# Side-chain replacements in a minibinder against UPF0102 protein ACIAD1132

The starting design is a helical minibinder of 74 residues, modelled with its second helix lying along a helix of the target, UPF0102 protein ACIAD1132. All structures and effects on binding described here come from computation, not measurement.

Target sequence: MPDMKPVQDIHAHHLGKWAENQALNILQANGFKLVIRNFHSRVGEIDLIVAKADELIFVEVKARTLGSYAAANEVLLVSQQRKIIKTAQYFLNRYPDYQQFYCRFDVICFDFPHKIAKTVQQDFSKLRYDQQWIENAFTL

Starting binder: MAELAEIEYTDEDLDDFADRMLRRFRRYREILRRRAREQGRDLAELVREEPRPFRISNRDFVEFLREKRAREAQ

Folding the sequences together gives this model.
Amino acid sequence: MPDMKPVQDIHAHHLGKWAENQALNILQANGFKLVIRNFHSRVGEIDLIVAKADELIFVEVKARTLGSYAAANEVLLVSQQRKIIKTAQYFLNRYPDYQQFYCRFDVICFDFPHKIAKTVQQDFSKLRYDQQWIENAFTL
Amino acid sequence: MAELAEIEYTDEDLDDFADRMLRRFRRYREILRRRAREQGRDLAELVREEPRPFRISNRDFVEFLREKRAREAQ
């Protein structure tokens, strides 16, 4: 039997990767340069870290469908914010070149107003969605 | 310089630091929300326009660690 991966796992991976690529394109179009992508540590992970002049932005990327849109939570749960802050400080301790930068936390959201079928369709750019870049997301 | 080289930290230190930063974010948010109401402006607009944006730096972490160690030594 061939080794078949669940379609939903592959679909979710592709949506997440698409969203990160779109977010990076948006950031780069605004003059930010990629520092590191998918930074992983024992205390957490951060989707994108980008820099422009003396500013360093830790970016969380979210792609949400209709079901997740109904949540009453802020952009991120407090527990996620805490984890991202820990991970950002861990990054700064490991990468001294950025220790003098002004740091902030942003979220880039892609909200699809409908359920996305569990199919092999991979061109999310042709679907309708709302895009938000939420600067200083932890202060809102 | 010697101050930075002498301080080690633990995962608990990172947890405690994150909690302090979250409290600073919330306090700052409260100030901006009050200002937004008083000026009849949108909070997100004020956050973008703030000339002294809240920032986190390695200096904040080092100062936090020194404070924590001083308390623990009492």
């Amino acid at each position: 039997m061939p080794d078949m991966k669940p379609v939903q796992d592959i679909h979710a991976h592709h949506l997440g990767k698409w969203a990160e690529n779109q977010a990076l394109n948006i950031l780069q179009a605004n003059g930010f340069k990629l520092v590191i992508r998918n930074f992983h540590s024992r205390v957490g992970e951060i989707d994108l870290i980008v820099a422009k002049a003396d500013e360093l932005i830790f970016v969380e990327v979210k792609a949400r469908t209709l079901g997740s849109y109904a949540a009453a939570n802020e952009v991120l749960l407090v527990s996620q914010q805490r984890k991202i802050i820990k991970t950002a400080q861990y990054f700064l301790n490991r990468y001294p070149d950025y220790q003098q930068f002004y740091c902030r936390f942003d979220v880039i959201c892609f909200d699809f107003p409908h359920k996305i079928a569990k199919t092999v369709q991979q061109d999310f750019s042709k679907l309708r969605y709302d895009q938000q870049w939420i600067e200083n997301a932890f202060t809102l | 310089m010697a101050e930075l080289a002498e301080i080690e930290y633990t995962d608990e230190d990172l947890d405690d630091f994150a909690d302090r930063m979250l409290r600073r974010f919330r306090r700052y948010r409260e100030i901006l929300r009050r200002r937004a109401r008083e000026q009849g402006r949108d909070l997100a607009e004020l956050v973008r326009e703030e000339p002294r944006p809240f920032r986190i730096s390695n200096r904040d972490f080092v100062e936090f660690l020194r404070e924590k160690r001083a308390r623990e030594a009492q």

The binder's Ala18, Met21, Leu22 and Phe25 gather around target Ile85, while its Asp11, Asp15 and Asp19 pair with target Arg42, Arg82 and Lys86. On one flank, binder Tyr9, Asn58 and Phe61 meet target Gln89 and Asn93. On the other, the third helix covers target Leu140, and the following loop reaches target Tyr102 and Phe105. The design serves as the first running best.

## 1. Round one

The call on p.Tyr9Phe/p.Asp11Glu is neutral for predicted binding. Binder Phe9 gives up the hydrogen bond to target Asn93 but rests against both Asn93 and Tyr90, and binder Glu11 preserves the salt bridge to target Arg42. Neither replacement is kept.

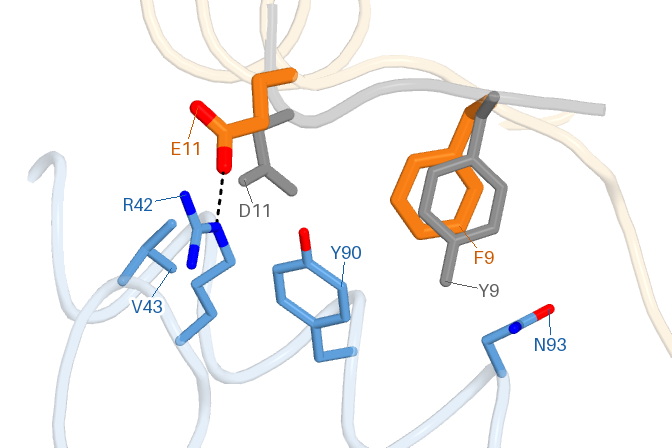
Replacements p.Tyr9Phe/p.Asp11Glu near target Arg42, Tyr90 and Asn93, with old side chains gray, new ones orange and target residues blue. Dashes in these pictures mark polar contacts in a single prediction; the text counts only contacts that most of the models share.

## 2. Round two

Carrying p.Pro51Arg/p.Arg52Ser/p.Arg55Gln, the binder is predicted to improve on the running best. Loop positions 51 and 52 previously made no lasting contact. Now Arg51 forms salt bridges with target Asp54 and Glu55 and lies against Tyr102, to which binder Ser52 makes a backbone hydrogen bond. Binder Gln55 extends its predecessor's contact with target Tyr102 to Cys103 and Arg104, and hydrogen-bonds to Asn136.

Positive charge thus moves toward an acidic patch and away from a target arginine, a plausible benefit, although the contributions cannot be separated. All three replacements enter the running best.

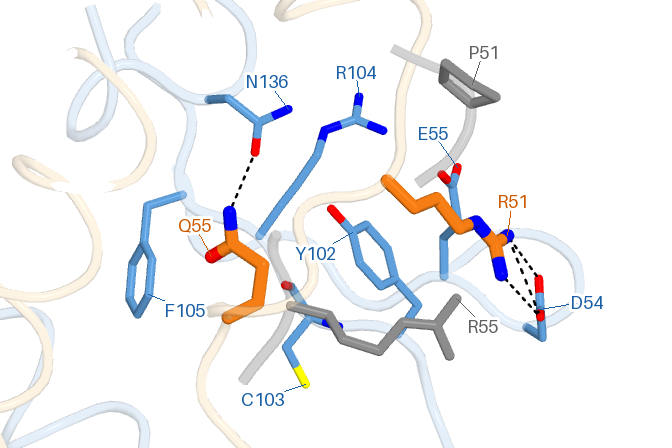
Replacements p.Pro51Arg/p.Arg55Gln beside target Asp54, Glu55, Tyr102, Arg104 and Asn136.

## 3. Round three

After p.Tyr9Ser/p.Ser52Trp/p.Asn58Thr, predicted binding remains comparable. Binder Ser9 still hydrogen-bonds to target Asn93, and Thr58 still touches target Gln99. Binder Trp52 loses the bond to target Tyr102, perhaps offset by new contacts from the first helix to target Arg94, Pro96 and Gln99. The running best stands.

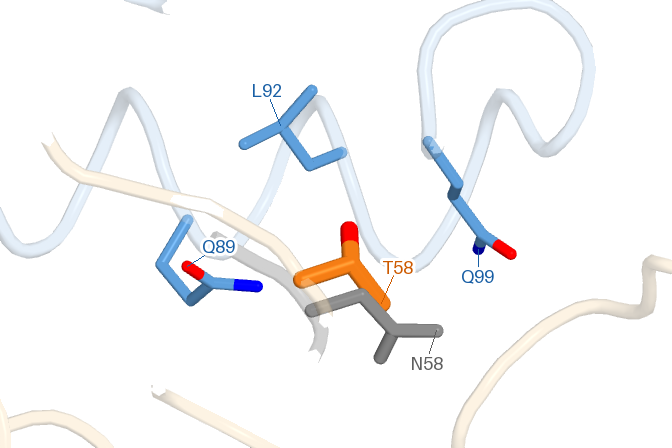
Replacement p.Asn58Thr with target Gln89, Leu92 and Gln99.

## 4. Round four

Against the running best, p.Arg26Ser/p.Arg51Glu/p.Phe61Gln is predicted to be far weaker and is discarded. Binder Glu51 loses the salt bridges to target Asp54 and Glu55, which presumably repel it, and the contact with Tyr102. Binder Gln61 only grazes target Gln89, where phenylalanine covered both Gln89 and Asn93, and Ser26 drops a marginal contact with target Val78. Charge reversal and loss of the ring could both contribute.

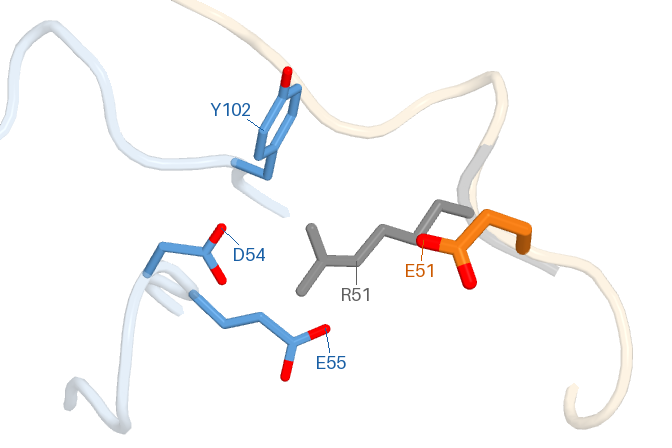
Replacement p.Arg51Glu with target Asp54, Glu55 and Tyr102.

## 5. Round five

For p.Leu22Phe/p.Arg48Tyr, the computed effect on binding is unfavorable. Binder Phe22 reaches target Val78 but leaves Ile85, suggesting that a ring fits this central site less well than leucine. Binder Tyr48 also abandons the contact that arginine made with the target's acidic Glu135. The pair is dropped.

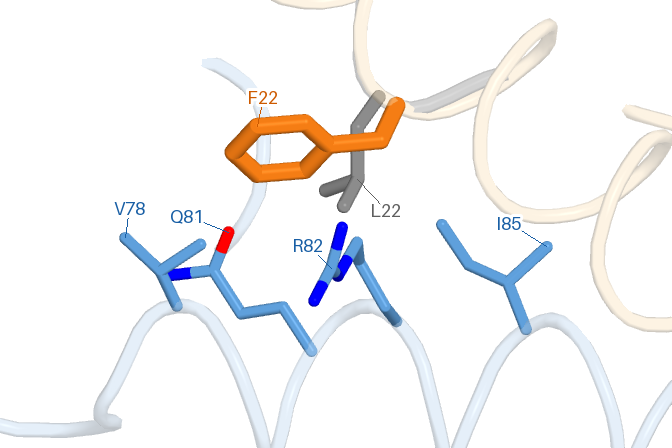
Replacement p.Leu22Phe among target Val78, Gln81, Arg82 and Ile85.

## 6. Round six

With p.Tyr9Met/p.Leu14Ile/p.Gln55Val, the binder is expected to be impaired relative to the running best. Binder Met9 holds target Asn93 only through a backbone hydrogen bond, while Ile14 retains target Gln89 and Tyr90 and adds Lys86. Binder Val55, short and nonpolar, keeps target Tyr102 but loses Cys103, Arg104 and the bond to Asn136, which may be the main cost. None is retained.

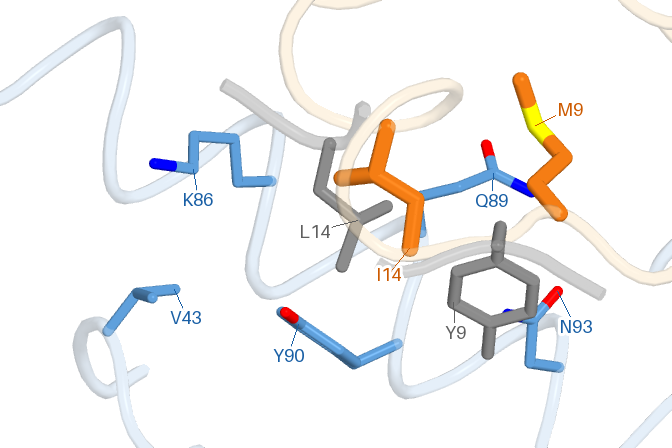
Replacements p.Tyr9Met/p.Leu14Ile near target Lys86, Gln89, Tyr90 and Asn93.

## 7. Round seven

Modelled binding after p.Asp11Glu/p.Ala44Glu improves. Where aspartate paired only with target Arg42, the longer binder Glu11 also bridges to Lys86 and touches Val43. In the third helix, binder Glu44 lies against target Leu140, which alanine scarcely reached. Added length may help at both sites, but Glu11 was part of a neutral pair in round one, so it cannot take the credit alone. Both join the running best.

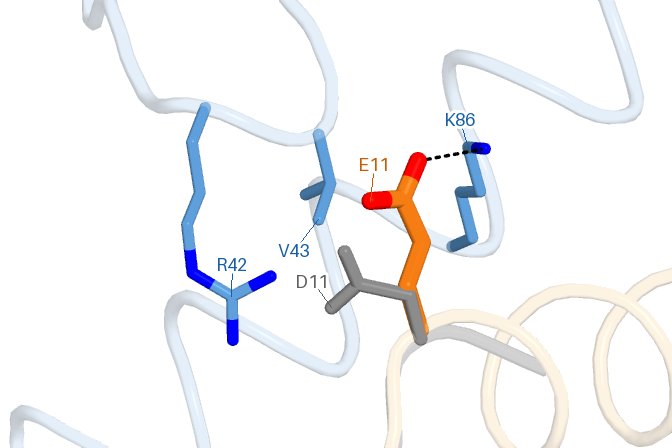
Replacement p.Asp11Glu with target Arg42, Val43 and Lys86.

## 8. Round eight

Compared with the running best, p.Ala2Glu/p.Tyr9Trp/p.Asn58Arg is weaker in the prediction. Binder position 2 stays off the interface. Binder Trp9 contacts target Tyr90 and Asn93 without the tyrosine's hydrogen bond, and nearby Glu11 loses target Lys86. Binder Arg58 keeps target Gln99 but gives up Leu92 and the hydrogen bond to Gln89. The set is not adopted.

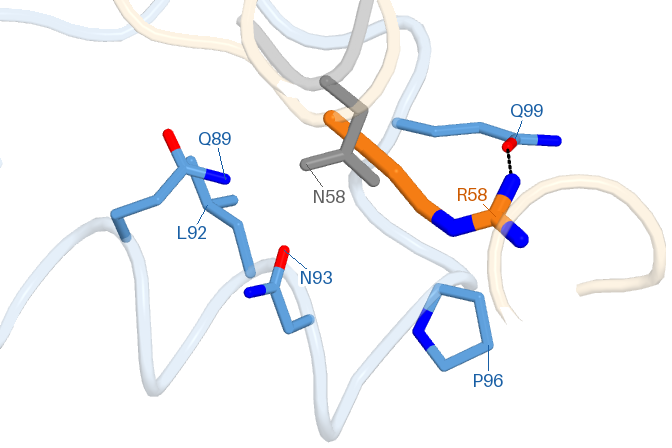
Replacement p.Asn58Arg near target Gln89, Leu92, Asn93 and Gln99.

## 9. Round nine

The predicted verdict on p.Leu22Tyr/p.Gln55Leu is unfavorable. Like phenylalanine before it, binder Tyr22 trades target Ile85 for contacts toward Val78. Binder Leu55 retains target Tyr102 and Arg104 but loses Cys103 and cannot hydrogen-bond to Asn136, and binder Ser52 loses its bond to Tyr102. Either replacement could be responsible, and neither is kept.

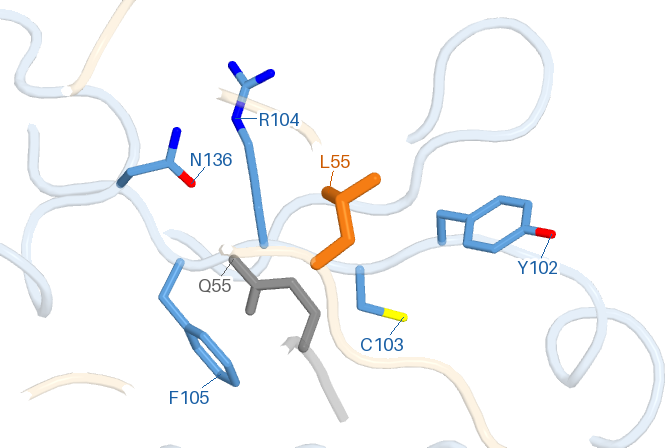
Replacement p.Gln55Leu beside target Tyr102, Cys103, Arg104 and Asn136.

## 10. Round ten

Carrying p.Ala5Glu/p.Tyr9Trp/p.Asn58Arg, the binder is impaired in predicted binding. Binder Glu5, like the alanine, finds no stable partner. Binder Trp9 leaves target Asn93 for Tyr90, and Arg58 settles on Asn93 instead of target Gln89, Leu92 and Gln99. Both original hydrogen bonds are again absent, and the running best is unchanged.

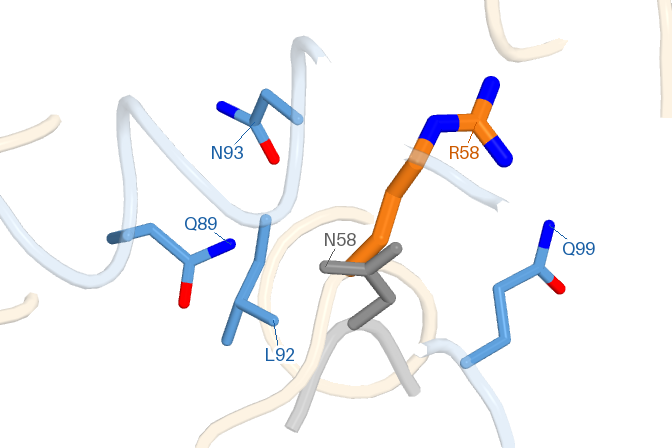
Replacement p.Asn58Arg with target Gln89, Leu92, Asn93 and Gln99.

## 11. Round eleven

Following p.Tyr9Trp/p.Gln39Glu/p.Asn58Arg, computed binding deteriorates. Binder position 39 is out of contact before and after. Binder Trp9 lies against target Tyr90 and Asn93, Arg58 shifts to Asn93, and Glu11 loses target Lys86. New hydrogen bonds from the binder's loop to target Gln89 and Phe101 apparently fail to compensate, and the set is dropped.

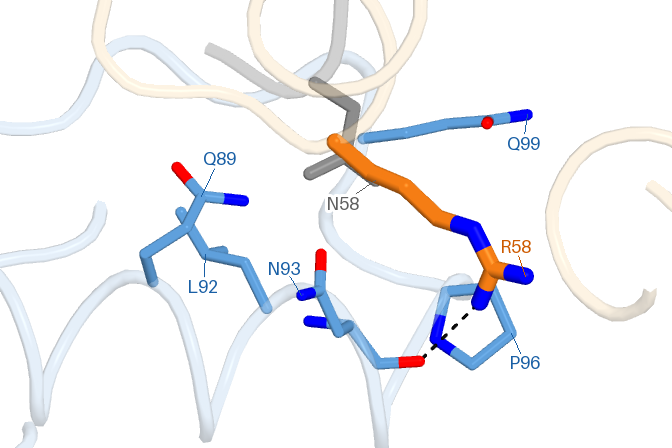
Replacement p.Asn58Arg among target Gln89, Leu92, Asn93 and Gln99.

## 12. Round twelve

Set against the running best, p.Tyr28Trp/p.Asn58Arg is predicted to be equivalent and does not displace it. Either ring at binder position 28 merely brushes target Thr139. Binder Arg58 exchanges the asparagine's firmer contacts for glancing ones with target Gln89, Leu92, Asn93 and Gln99. Its hydrogen bond to Gln89 therefore seems dispensable here, which turns suspicion for the earlier losses toward Trp9.

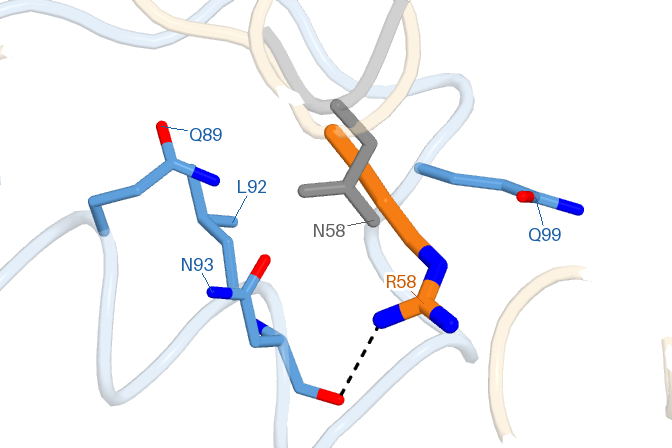
Replacement p.Asn58Arg beside target Gln89, Leu92, Asn93 and Gln99.

## 13. Round thirteen

The call on p.Tyr9Trp/p.Asn58Arg is unfavorable for predicted binding, and the pair is discarded. Contacts repeat those of round eight: binder Trp9 meets target Tyr90 and Asn93 without a hydrogen bond, and Arg58 retains only target Gln99. The pair thus suffices for the loss without any added glutamate. Since the smaller phenylalanine and serine were tolerated in other combinations, tryptophan's bulk may be at fault, though it is never tested apart from Arg58.

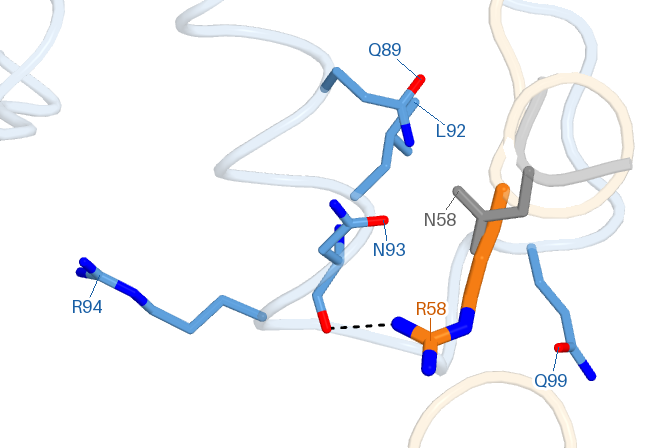
Replacement p.Asn58Arg near target Gln89, Asn93, Arg94 and Gln99.

## 14. Round fourteen

With p.Arg51Leu/p.Gln55Arg, the binder is predicted to fall behind the running best. Binder Leu51 touches target Asn136 but forfeits Tyr102 and the salt bridges to Asp54 and Glu55. Binder Arg55 recovers the bridge to target Glu55, yet loses the bond to Asn136 and sits close to the like charge of Arg104. The loop's positive charge appears better placed at position 51, and neither replacement is kept.

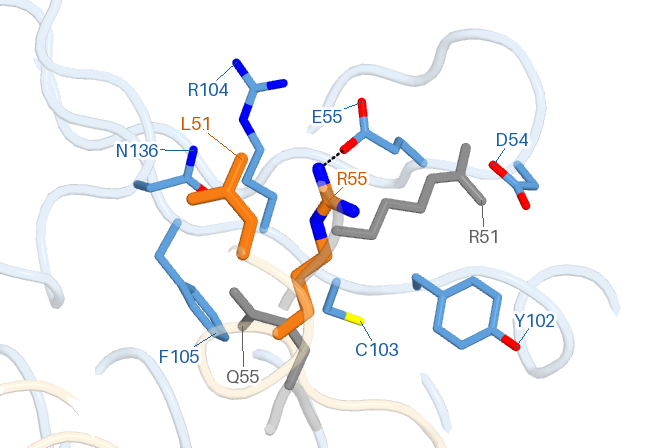
Replacements p.Arg51Leu/p.Gln55Arg with target Asp54, Glu55, Tyr102, Arg104 and Asn136.

## 15. Round fifteen

After p.Tyr9Phe/p.Ala18Gln, predicted binding deteriorates sharply, and the pair is rejected. The complex can no longer be modelled reliably, so new contacts cannot be described. Binder Ala18 had nestled among target Arg82, Ile85 and Lys86, where glutamine probably lacks room. That seems a likelier cause than Phe9, which removes the hydroxyl near target Asn93 but was tolerated in round one.

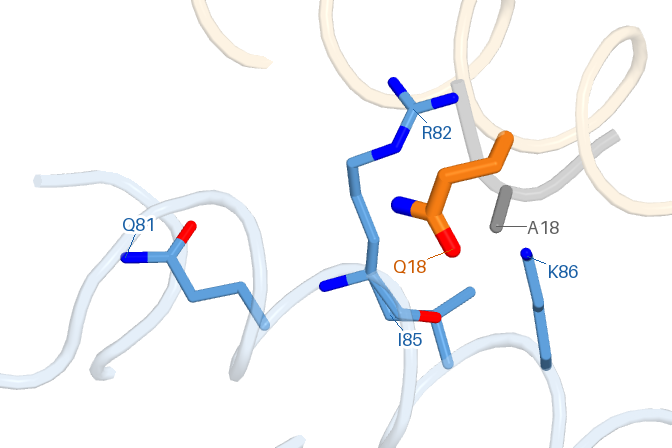
Replacement p.Ala18Gln with target Gln81, Arg82, Ile85 and Lys86.

## 16. Round sixteen

Relative to the running best, p.Ala2Glu/p.Tyr28Trp/p.Asn58Arg is equivalent in modelled binding. Binder Glu2 remains unengaged, Trp28 only skims target Thr139, and Arg58 keeps just target Gln99. A new backbone hydrogen bond from binder Ser57 to target Gln89 may offset the one lost at position 58. The set is not carried forward.

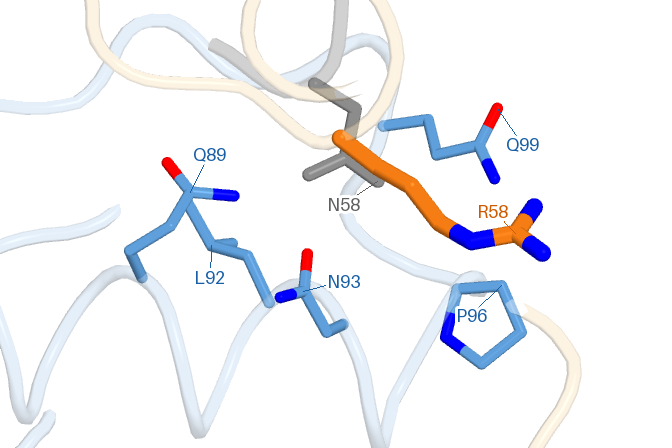
Replacement p.Asn58Arg with target Gln89, Leu92, Pro96 and Gln99.

## The final design and what the target asks of a binder

The best design overall, from round seven, carries p.Asp11Glu/p.Ala44Glu/p.Pro51Arg/p.Arg52Ser/p.Arg55Gln. Its interface is modelled with confidence, and it is predicted to bind better than the start.

Final binder: MAELAEIEYTEEDLDDFADRMLRRFRRYREILRRRAREQGRDLEELVREERSPFQISNRDFVEFLREKRAREAQ

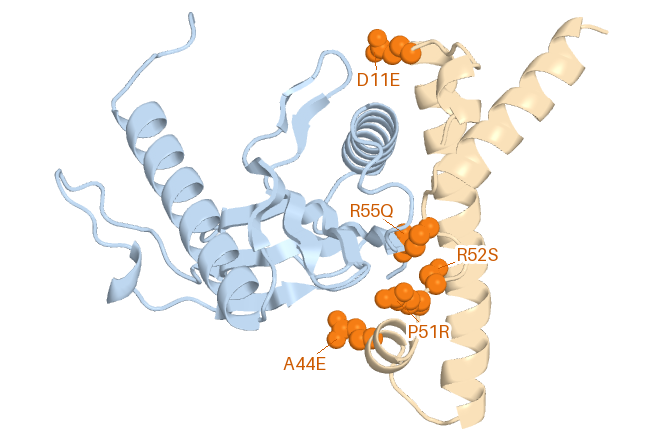
The final complex, with the target pale blue, the binder pale orange and side chains that differ from the start as orange spheres.

The predictions favor a close-fitting nonpolar center around target Ile85, with a small residue at binder position 18 and leucine at 22, alongside the unvaried Met21 and Phe25. Acidic binder residues at 11, 15 and 19 complement target Arg42, Lys86 and Arg82. In the binder's loop, the favored arrangement is arginine at 51, facing target Asp54 and Glu55, and neutral, polar glutamine at 55, reaching target Arg104 and Asn136. The favored design also keeps binder Tyr9 and Phe61 against target Asn93 and places Glu44 on target Leu140, while binder positions 28, 52 and 58 appear more permissive.

The predictions argue against enlarging binder position 18, an aromatic ring at 22, removing or reversing the charge at 51, a nonpolar or basic residue at 55, and tryptophan at 9 together with arginine at 58. Because every round combines replacements, these preferences for individual positions remain inferences.